Student: My starting design is a 69-residue minibinder against mannose-6-phosphate isomerase from the Terrabacteria group. How does it sit?

Target: MPGSQQPVVRHRDDVAAVDCPCGQSTRIITAADAASMSLHVTEMVDGEAHLHELADEMYYIIEGEGYVELDGDTHPVRAGSGVYIPAGVTHRGWGGFTAVVIVDPPFDPDDEILVGRRA

Starting binder: QRKRKPTPEEEAELQRKLANLGKMTHKEFRAWLFSDATKFLSRQEKKEIYKRWIRENPEEMREVMARVR

Here is the predicted structure of the unmutated complex.
């Protein structure tokens, strides 16, 4: 059976939130949909620093304010902020903001490298 | 857009793996994609191969996404 891609529309209210290291995430469109990228709505309370070897990430903050640390440099963010995080950049978010998180290729739970394990 | 020019042997092995993506488990695929055998590939090529593996392995990928409960 070929794994064909299909368009999908899904509302965050129809997806159960899950606990994640950063706070909570509502994983609206994922690799389980065979999508070329994932789209999550994530509450960033106190995230642990990590990086991805392959994936690029984009955040758009939709609510609240806080901070994003990028390769050790701390940046304030608030609703309306966009954040581009290319592969290899160590990142974390904290302060209680909510972001749309887009990941390309899609989020993979085995694709997180904690700080100090970079090659 | 390769990082370097592959040898004919490297190119042949790549084509064999690409022909068999649908037969690789998530663990096998990730081990191969991040190995020395693929170091000549650009990051963009690896991203496209990853997306192709997902499309060819929908049941395996659904299981991967489900185990974090």
């Amino acid at each position: 059976m070929p794994g064909s891609q299909q368009p999908v529309v899904r509302h965050r209210d129809d997806v159960a939130a899950v606990d994640c290291p950063c706070g909570q995430s509502t994983r609206i469109i994922t690799a389980a949909d065979a999508a070329s990228m994932s789209l999550h709505v994530t509450e960033m309370v106190d995230g642990e620093a990590h990086l991805h070897e392959l994936a690029d990430e984009m955040y758009y903050i939709i609510e609240g304010e806080g901070y994003v640390e990028l390769d050790g440099d701390t940046h304030p963010v608030r609703a309306g902020s966009g954040v581009y995080i290319p592969a290899g950049v160590t990142h974390r978010g904290w302060g209680g903001f909510t972001a749309v998180v887009i990941v390309d290729p899609p989020f993979d739970p085995d694709d997180e490298i904690l700080v100090g394990r970079r090659a | 857009q390769r990082k370097r020019k592959p040898t004919p042997e490297e190119e042949a092995e790549l084509q064999r793996k690409l022909a068999n993506l649908g037969k690789m488990t998530h663990k096998e695929f990730r081990a191969w994609l991040f190995s020395d055998a693929t170091k000549f590939l650009s990051r963009q090529e690896k991203k496209e191969i990853y997306k192709r593996w997902i499309r060819e392995n929908p049941e395996e990928m659904r299981e991967v996404m489900a185990r974090v409960r």

Tutor: All structures and binding outcomes here are computed predictions, not measurements. The binder's helix 2 faces target E53, L54 and the acidic D108, D110 and D111. Helix 3 lies across target L54, P105 and P106, with salt bridges to D56 and D104. Helix 4 and the tail cover target T30 to A32, F107 and P109.

Student: Binder M65 rests on target T30, A32 and F107. How does M65->L affect the favourability of binding?

Tutor: It is predicted to be essentially unaffected, so the starting design remains the baseline. Leucine settles on target A31 and A32, apparently an even trade of hydrophobic contacts.

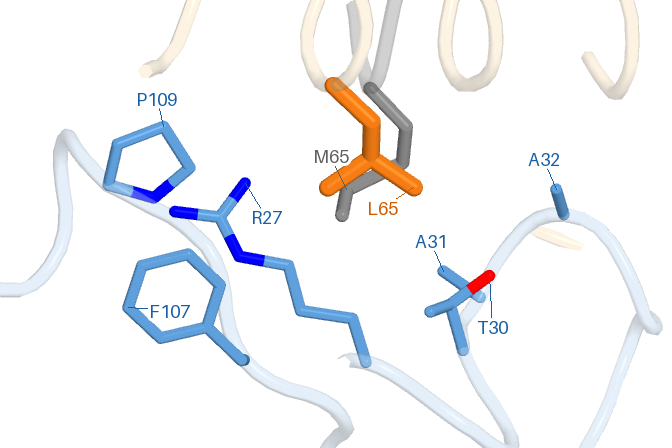
M65->L near target T30, A31, A32 and F107, with the old side chain gray, the new one orange and target residues blue. The close-ups each come from a single predicted structure, whose polar contacts are dashed; the text goes by what most predictions agree on, which may be fewer bonds.

Student: Binder F34 touches target E53 and L54, Y50 lies on L54 and P105 and hydrogen-bonds to D108, and R55 meets G3 and Q5. Does F34->L/Y50->W/R55->G attach better?

Tutor: No, it is predicted to attach less well. Leucine keeps the same partners, but tryptophan loses target L54 and the D108 hydrogen bond, and glycine loses Q5. Glycine may also loosen the helix, but no single cause stands out.

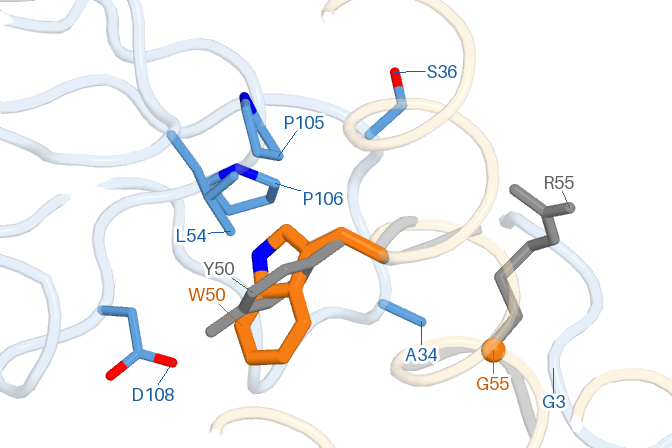
Y50->W and R55->G beside target G3, L54, P105 and D108.

Student: Binder I54 sits on target A31 and P106, R55 by G3 and Q5, and M61 on A31. Will I54->Y/R55->T/M61->Y bind worse?

Tutor: Yes, worse in the prediction. Binder Y54 adds hydrogen bonds to the backbone of target P106 and F107, and Y61 reaches A32, while threonine just touches G3. Binder R30 loses its salt bridge to target D108. The contacts don't clearly explain the decline.

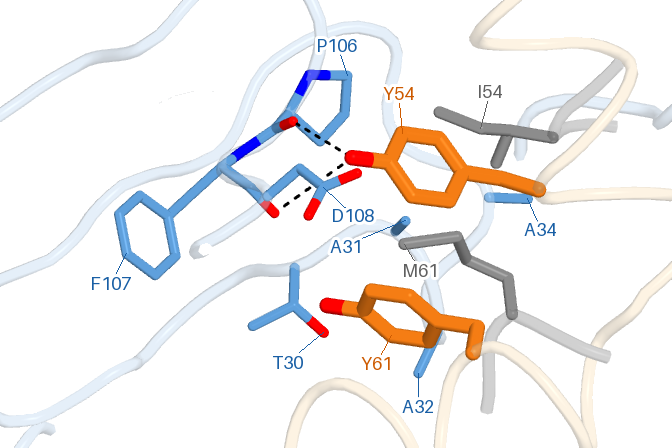
I54->Y and M61->Y near target A31, A32, P106 and F107.

Student: Binder R30 forms salt bridges with target D108 and D111, F34 touches E53 and L54, and M65 covers T30, A32 and F107. Tell me whether R30->W/F34->M/M65->L affects binding.

Tutor: It seems to: predicted binding improves, and this mutant becomes the baseline. Tryptophan lies against target D108, D110 and D111, keeping arginine's hydrogen bond to the D110 backbone. Methionine touches target L54, and leucine A31 and A32. Since M65->L alone is neutral, the gain probably involves the other mutations; a broad ring may cover this loop better than a flexible arginine.

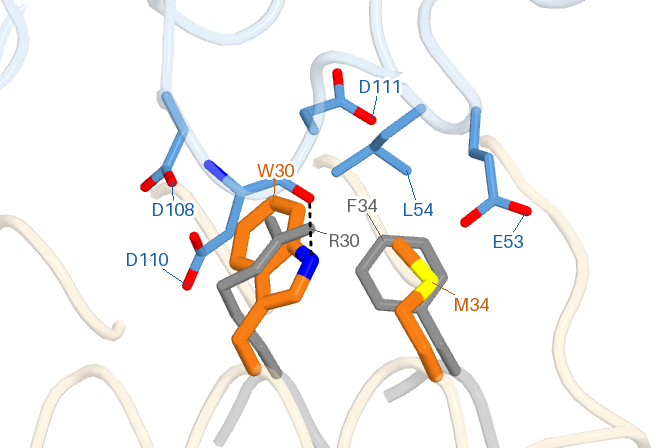
R30->W and F34->M by target L54, D108, D110 and D111.

Student: Binder L65 touches target A31 and A32, V68 touches F107 and P109, and R69 grazes the D19 loop and R27. I claim L65->I/V68->A/R69->K binds better. Agree?

Tutor: Disagree; it is predicted to be about equal, and the baseline stands. Isoleucine meets target T30 and A32, and both tail replacements hydrogen-bond through their backbones to target R27. The tail seems adaptable.

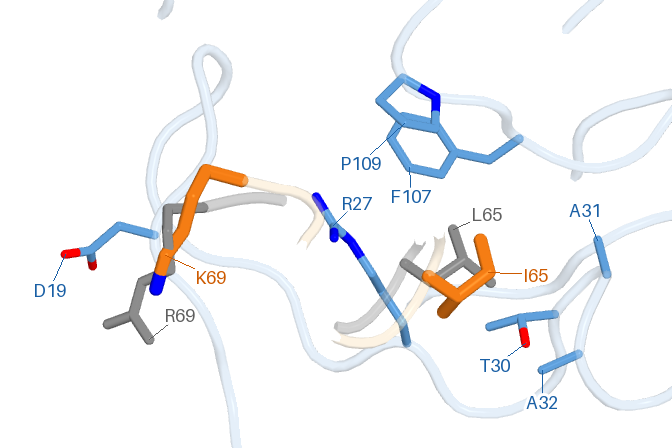
L65->I and R69->K near target R27, T30 and A32.

Student: Binder K47 pairs with target D56 and D104, Y50 spans L54, P105, P106 and D108, and I54 touches A31, A34 and P106. Could K47->Q/Y50->R/I54->F weaken the interaction?

Tutor: Yes, the predicted weakening is large, and the binder has no reliable placement. Glutamine cannot form salt bridges, and the nonpolar contacts change at the same time, so either could be responsible.

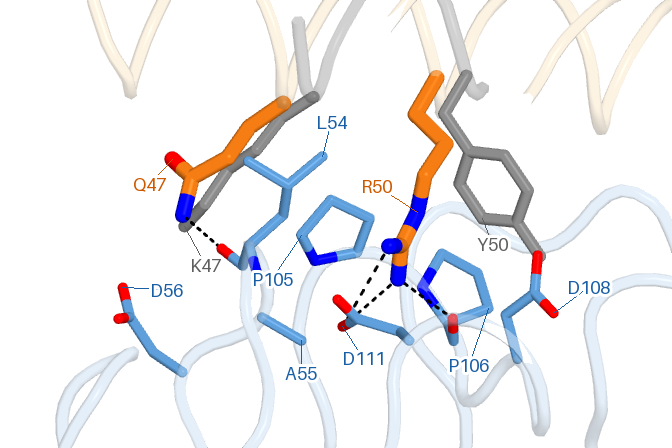
Y50->R and K47->Q near target L54, D56, P105 and D108.

Student: With binder K47 on those aspartates, R62 on target A32 and L65 on A31 and A32, what does K47->E/R62->Q/L65->F do to the favourability of binding?

Tutor: It falls sharply in the model. Glutamine keeps target A32, and phenylalanine spreads over R27, T30, F107 and P109. Glutamate loses the salt bridges and brings negative charge to an acidic patch, making it the likeliest culprit.

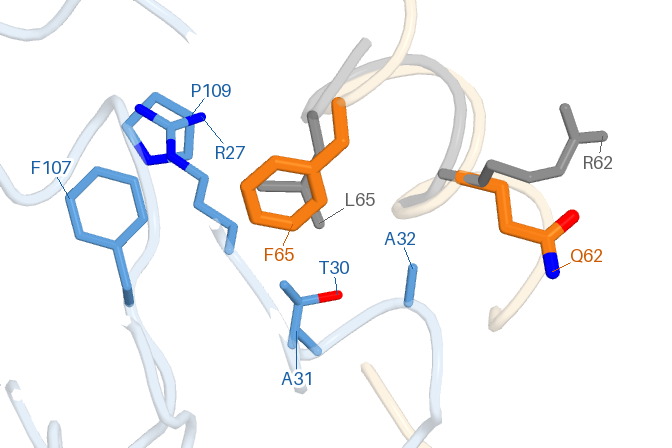
L65->F and R62->Q near target R27, T30, A32 and F107.

Student: Binder R43 pairs with target D56, hydrogen-bonds to the L54 backbone and touches A87. Y50 covers the target's prolines, and R55 touches Q5. Does R43->W/Y50->N/R55->K attach better?

Tutor: No, it is predicted to attach far less well, without a trustworthy pose. Tryptophan cannot replace arginine's charge, and asparagine offers little nonpolar surface. Both may contribute.

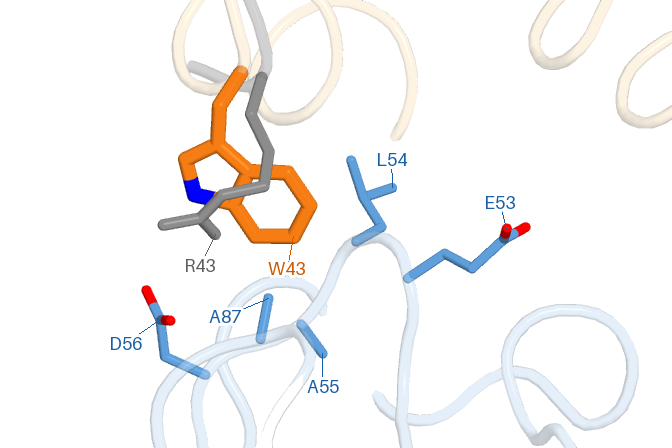
R43->W laid onto the baseline's pose, near target L54, D56 and A87.

Student: Binder Q44 has no lasting target contact. Is Q44->E going to bind worse?

Tutor: No, about equally by prediction, so it isn't carried forward. Glutamate sits near the like-charged target D56, but this position is probably too peripheral for that to matter.

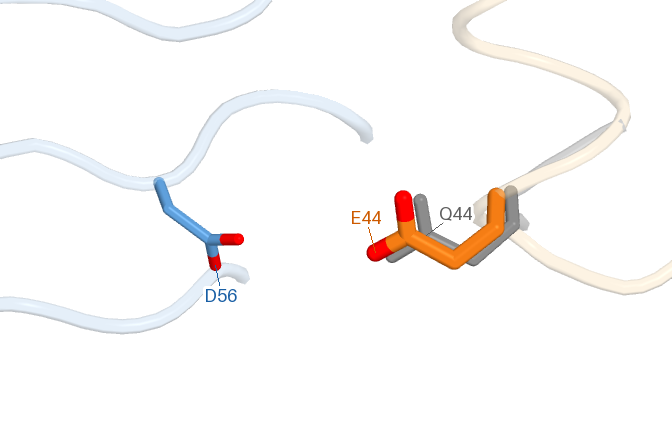
Q44->E near target D56.

Student: Binder Y50 touches target L54, P105 and P106 and hydrogen-bonds to D108. Does Y50->I affect binding?

Tutor: It doesn't appear to in the model, and tyrosine stays. Isoleucine holds on to target L54 and P105, while binder W30 picks up L54 and a hydrogen bond to D108. Tyrosine's hydroxyl therefore looks dispensable, at least when a neighbour compensates.

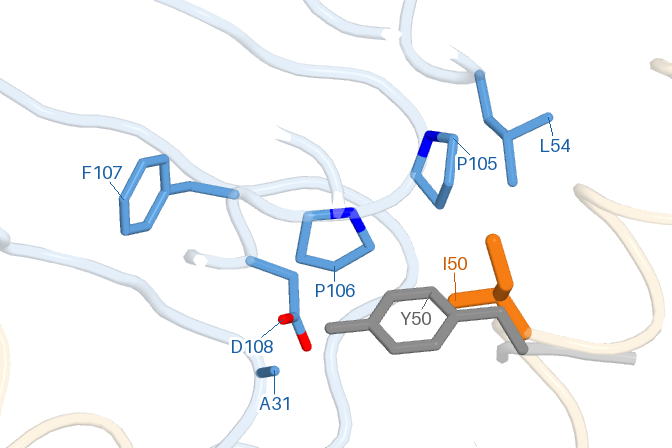
Y50->I near target L54, P105, P106 and D108.

Student: Binder K51 pairs with target D104 and touches S36 and P105, R55 touches Q5, and R69 skims the D19 loop. My claim is that K51->P/R55->Q/R69->D binds better.

Tutor: I disagree; it is predicted to bind far worse. Proline and aspartate make no stable contact, and glutamine only brushes target P2 and G3. Proline removes a salt bridge and probably distorts helix 3, which would fit binder I54 slipping off target A34 and P106.

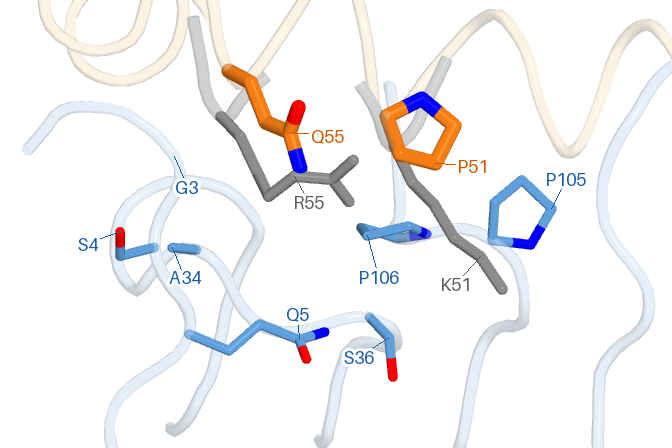
R55->Q and K51->P near target G3, Q5, S36 and P105.

Student: Binder I54 contacts target A31, A34 and P106. Could I54->V weaken the interaction?

Tutor: Unlikely; predicted binding stays similar, and the baseline is unchanged. Valine reaches only target A31, suggesting that a smaller branched hydrophobe suffices.

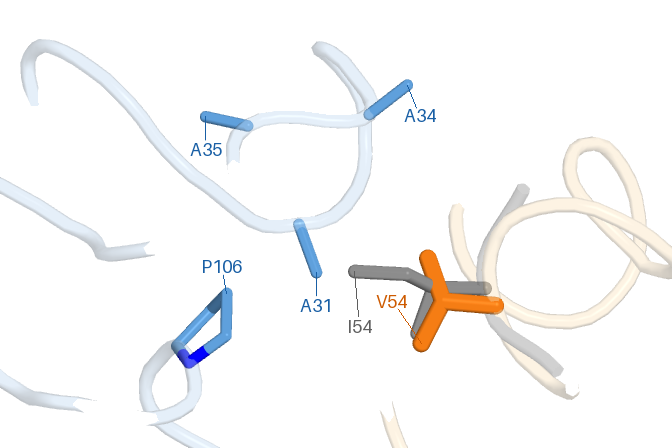
I54->V near target A31, A34 and P106.

Student: Binder R43 and K47 both pair with target D56, K47 also with D104, and R69 is loosely by the D19 loop. How does R43->I/K47->V/R69->V affect the favourability of binding?

Tutor: The computed drop is steep, and no convincing pose emerges. Losing the positive charges facing those aspartates is the probable cause, though the tail changes too.

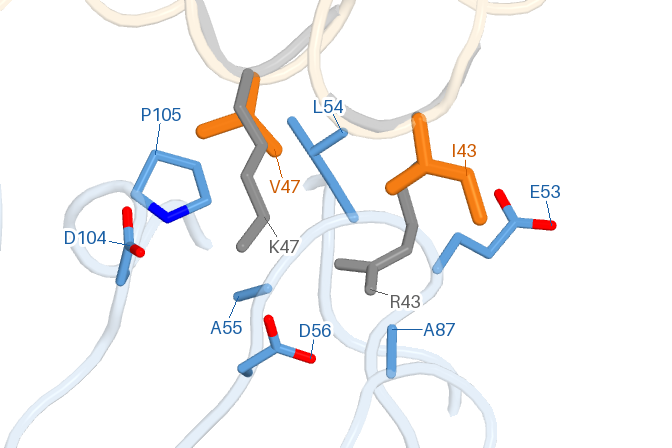
R43->I and K47->V laid onto the baseline's pose, near target L54, D56 and D104.

Student: Binder V68 leans on target F107 and P109. Does V68->T attach better?

Tutor: No, it is expected to attach about as before, so we keep valine. Threonine makes no persistent contact, which implies that this packing contributes little.

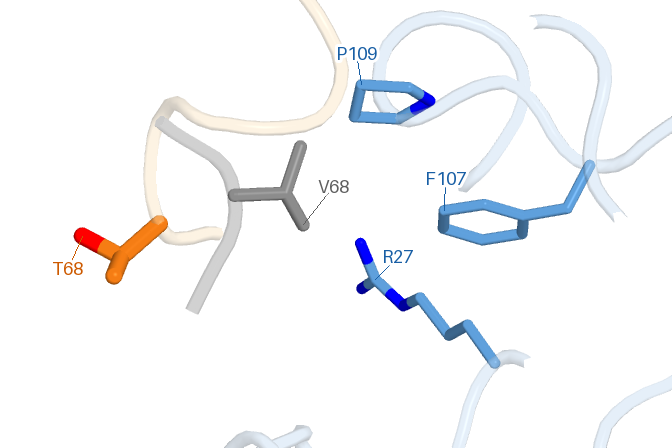
V68->T near target F107 and P109.

Student: Binder R2 is free of the target, H26 touches target D108 and D110 and hydrogen-bonds to D108, and V68 leans on F107 and P109. Will R2->K/H26->Y/V68->P bind worse?

Tutor: No, better in the prediction, and it becomes the baseline. Tyrosine hydrogen-bonds to both target aspartates, and binder R67 gains a salt bridge to target D110. Neither lysine nor proline makes steady contact, so the longer-reaching tyrosine is the plausible contributor, though it isn't tested alone.

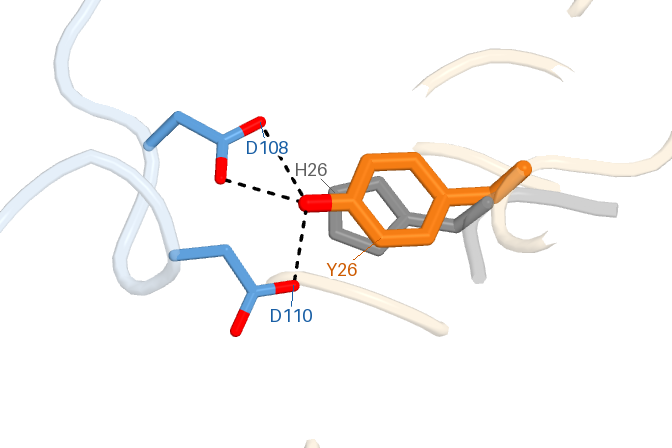
H26->Y beside target D108 and D110.

Student: Binder L65 now covers target T30, A31 and A32. Tell me whether L65->P affects binding.

Tutor: It seems to: modelled binding weakens greatly. Proline gives up that packing and makes only a backbone hydrogen bond to target R27. Lacking an amide hydrogen, it probably disrupts helix 4 as well.

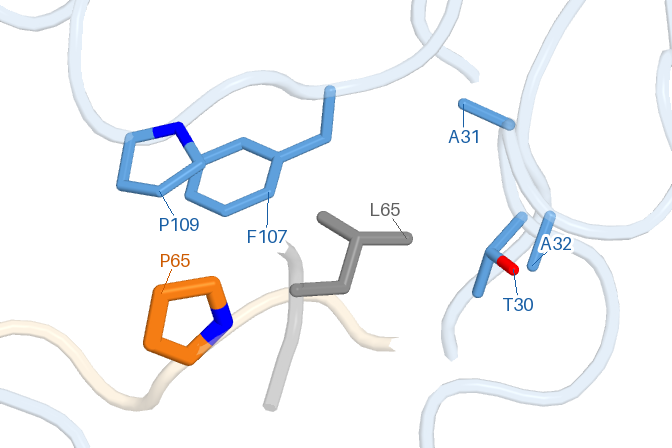
L65->P near target T30, A31 and A32.

Student: Binder E56 hardly reaches target P2 and G3. I claim E56->L binds better. Agree?

Tutor: Agree, it is predicted to bind better and is the new baseline. Leucine packs against target P2, whose nonpolar ring presumably suits it more than a carboxylate. As a lone mutation, it earns the credit.

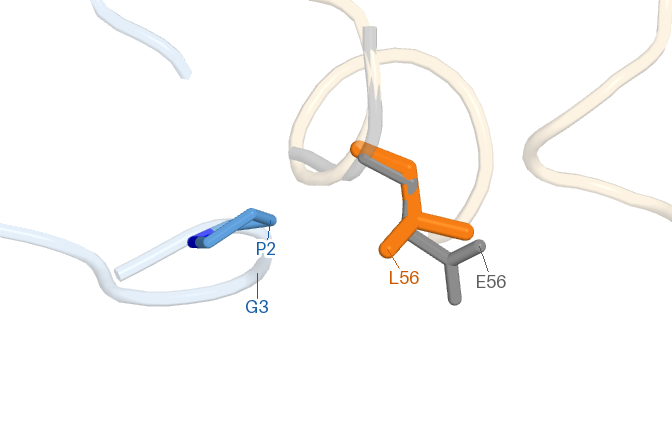
E56->L beside target P2 and G3.

Student: Binder M34 touches target E53, R43 engages L54, D56 and A87, and L65 now lies on T30 and F107. Could M34->F/R43->K/L65->M weaken the interaction?

Tutor: Yes, the model has it weakening greatly. Phenylalanine shifts to target L54, and methionine to A31 and A32. Lysine hydrogen-bonds to the target E53 backbone but loses the D56 salt bridge. The other two mutations restore starting residues, so I suspect this site needs arginine's reach and shape as well as its charge.

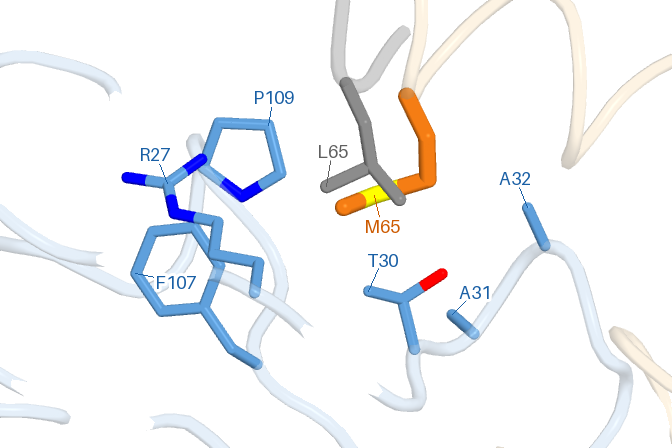
L65->M near target T30, A31, A32 and F107.

Student: Binder W30 spans target L54, D108, D110 and D111, L33 just brushes L54, and L65 lies on T30 and F107. How does W30->Y/L33->Y/L65->W affect the favourability of binding?

Tutor: It is predicted to go down sharply. Binder Y30 retains only target D110, Y33 takes up L54, and W65 spreads from R27 to P109. Binder R43 and K47 lose their packing on target L54, so the added bulk may displace helix 3.

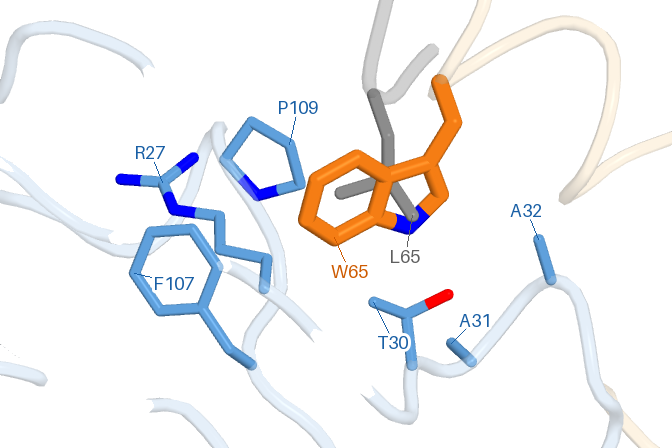
L65->W near target R27, T30, A32, F107 and P109.

Student: Which design is best overall?

Tutor: The one carrying R2->K/H26->Y/R30->W/F34->M/E56->L/M65->L/V68->P. It is predicted to bind far better than the start, with a confidently modelled interface.

Final binder: QKKRKPTPEEEAELQRKLANLGKMTYKEFWAWLMSDATKFLSRQEKKEIYKRWIRLNPEEMREVLARPR

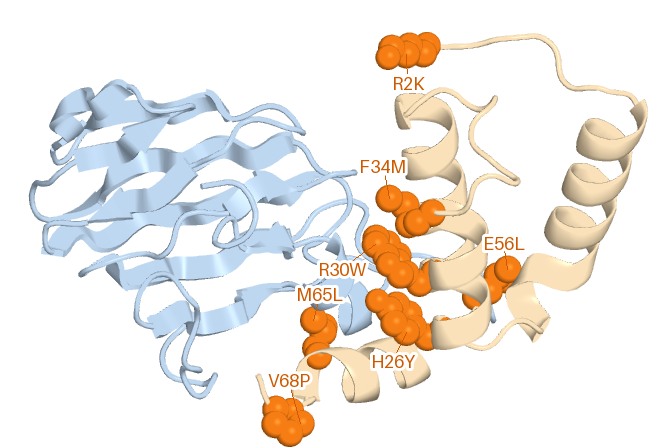
The final complex, with the target pale blue, the binder pale orange and side chains that differ from the start as orange spheres.

Student: So what does this target want from a binder?

Tutor: The predictions favor positive charge on helix 3, with R43, K47 and K51 facing target D56 and D104. Every mutant altering one of them fares far worse, though always with other mutations present. Against the target's D108 to D111 stretch, they favor the aromatic Y26 and W30, which offer broad packing and hydrogen bonds.

Elsewhere they favor moderate hydrophobes: tyrosine or isoleucine at binder position 50 over target L54 and P105, isoleucine or valine at 54 by A31, leucine at 56 against P2, and leucine or a similar residue at 65 near T30 to A32. Binder positions 44 and 68 look tolerant. Avoid proline within the contacting helices and the loss of those positive charges, and be wary of large rings at 54 or 65, which appear only in mutants predicted to bind worse.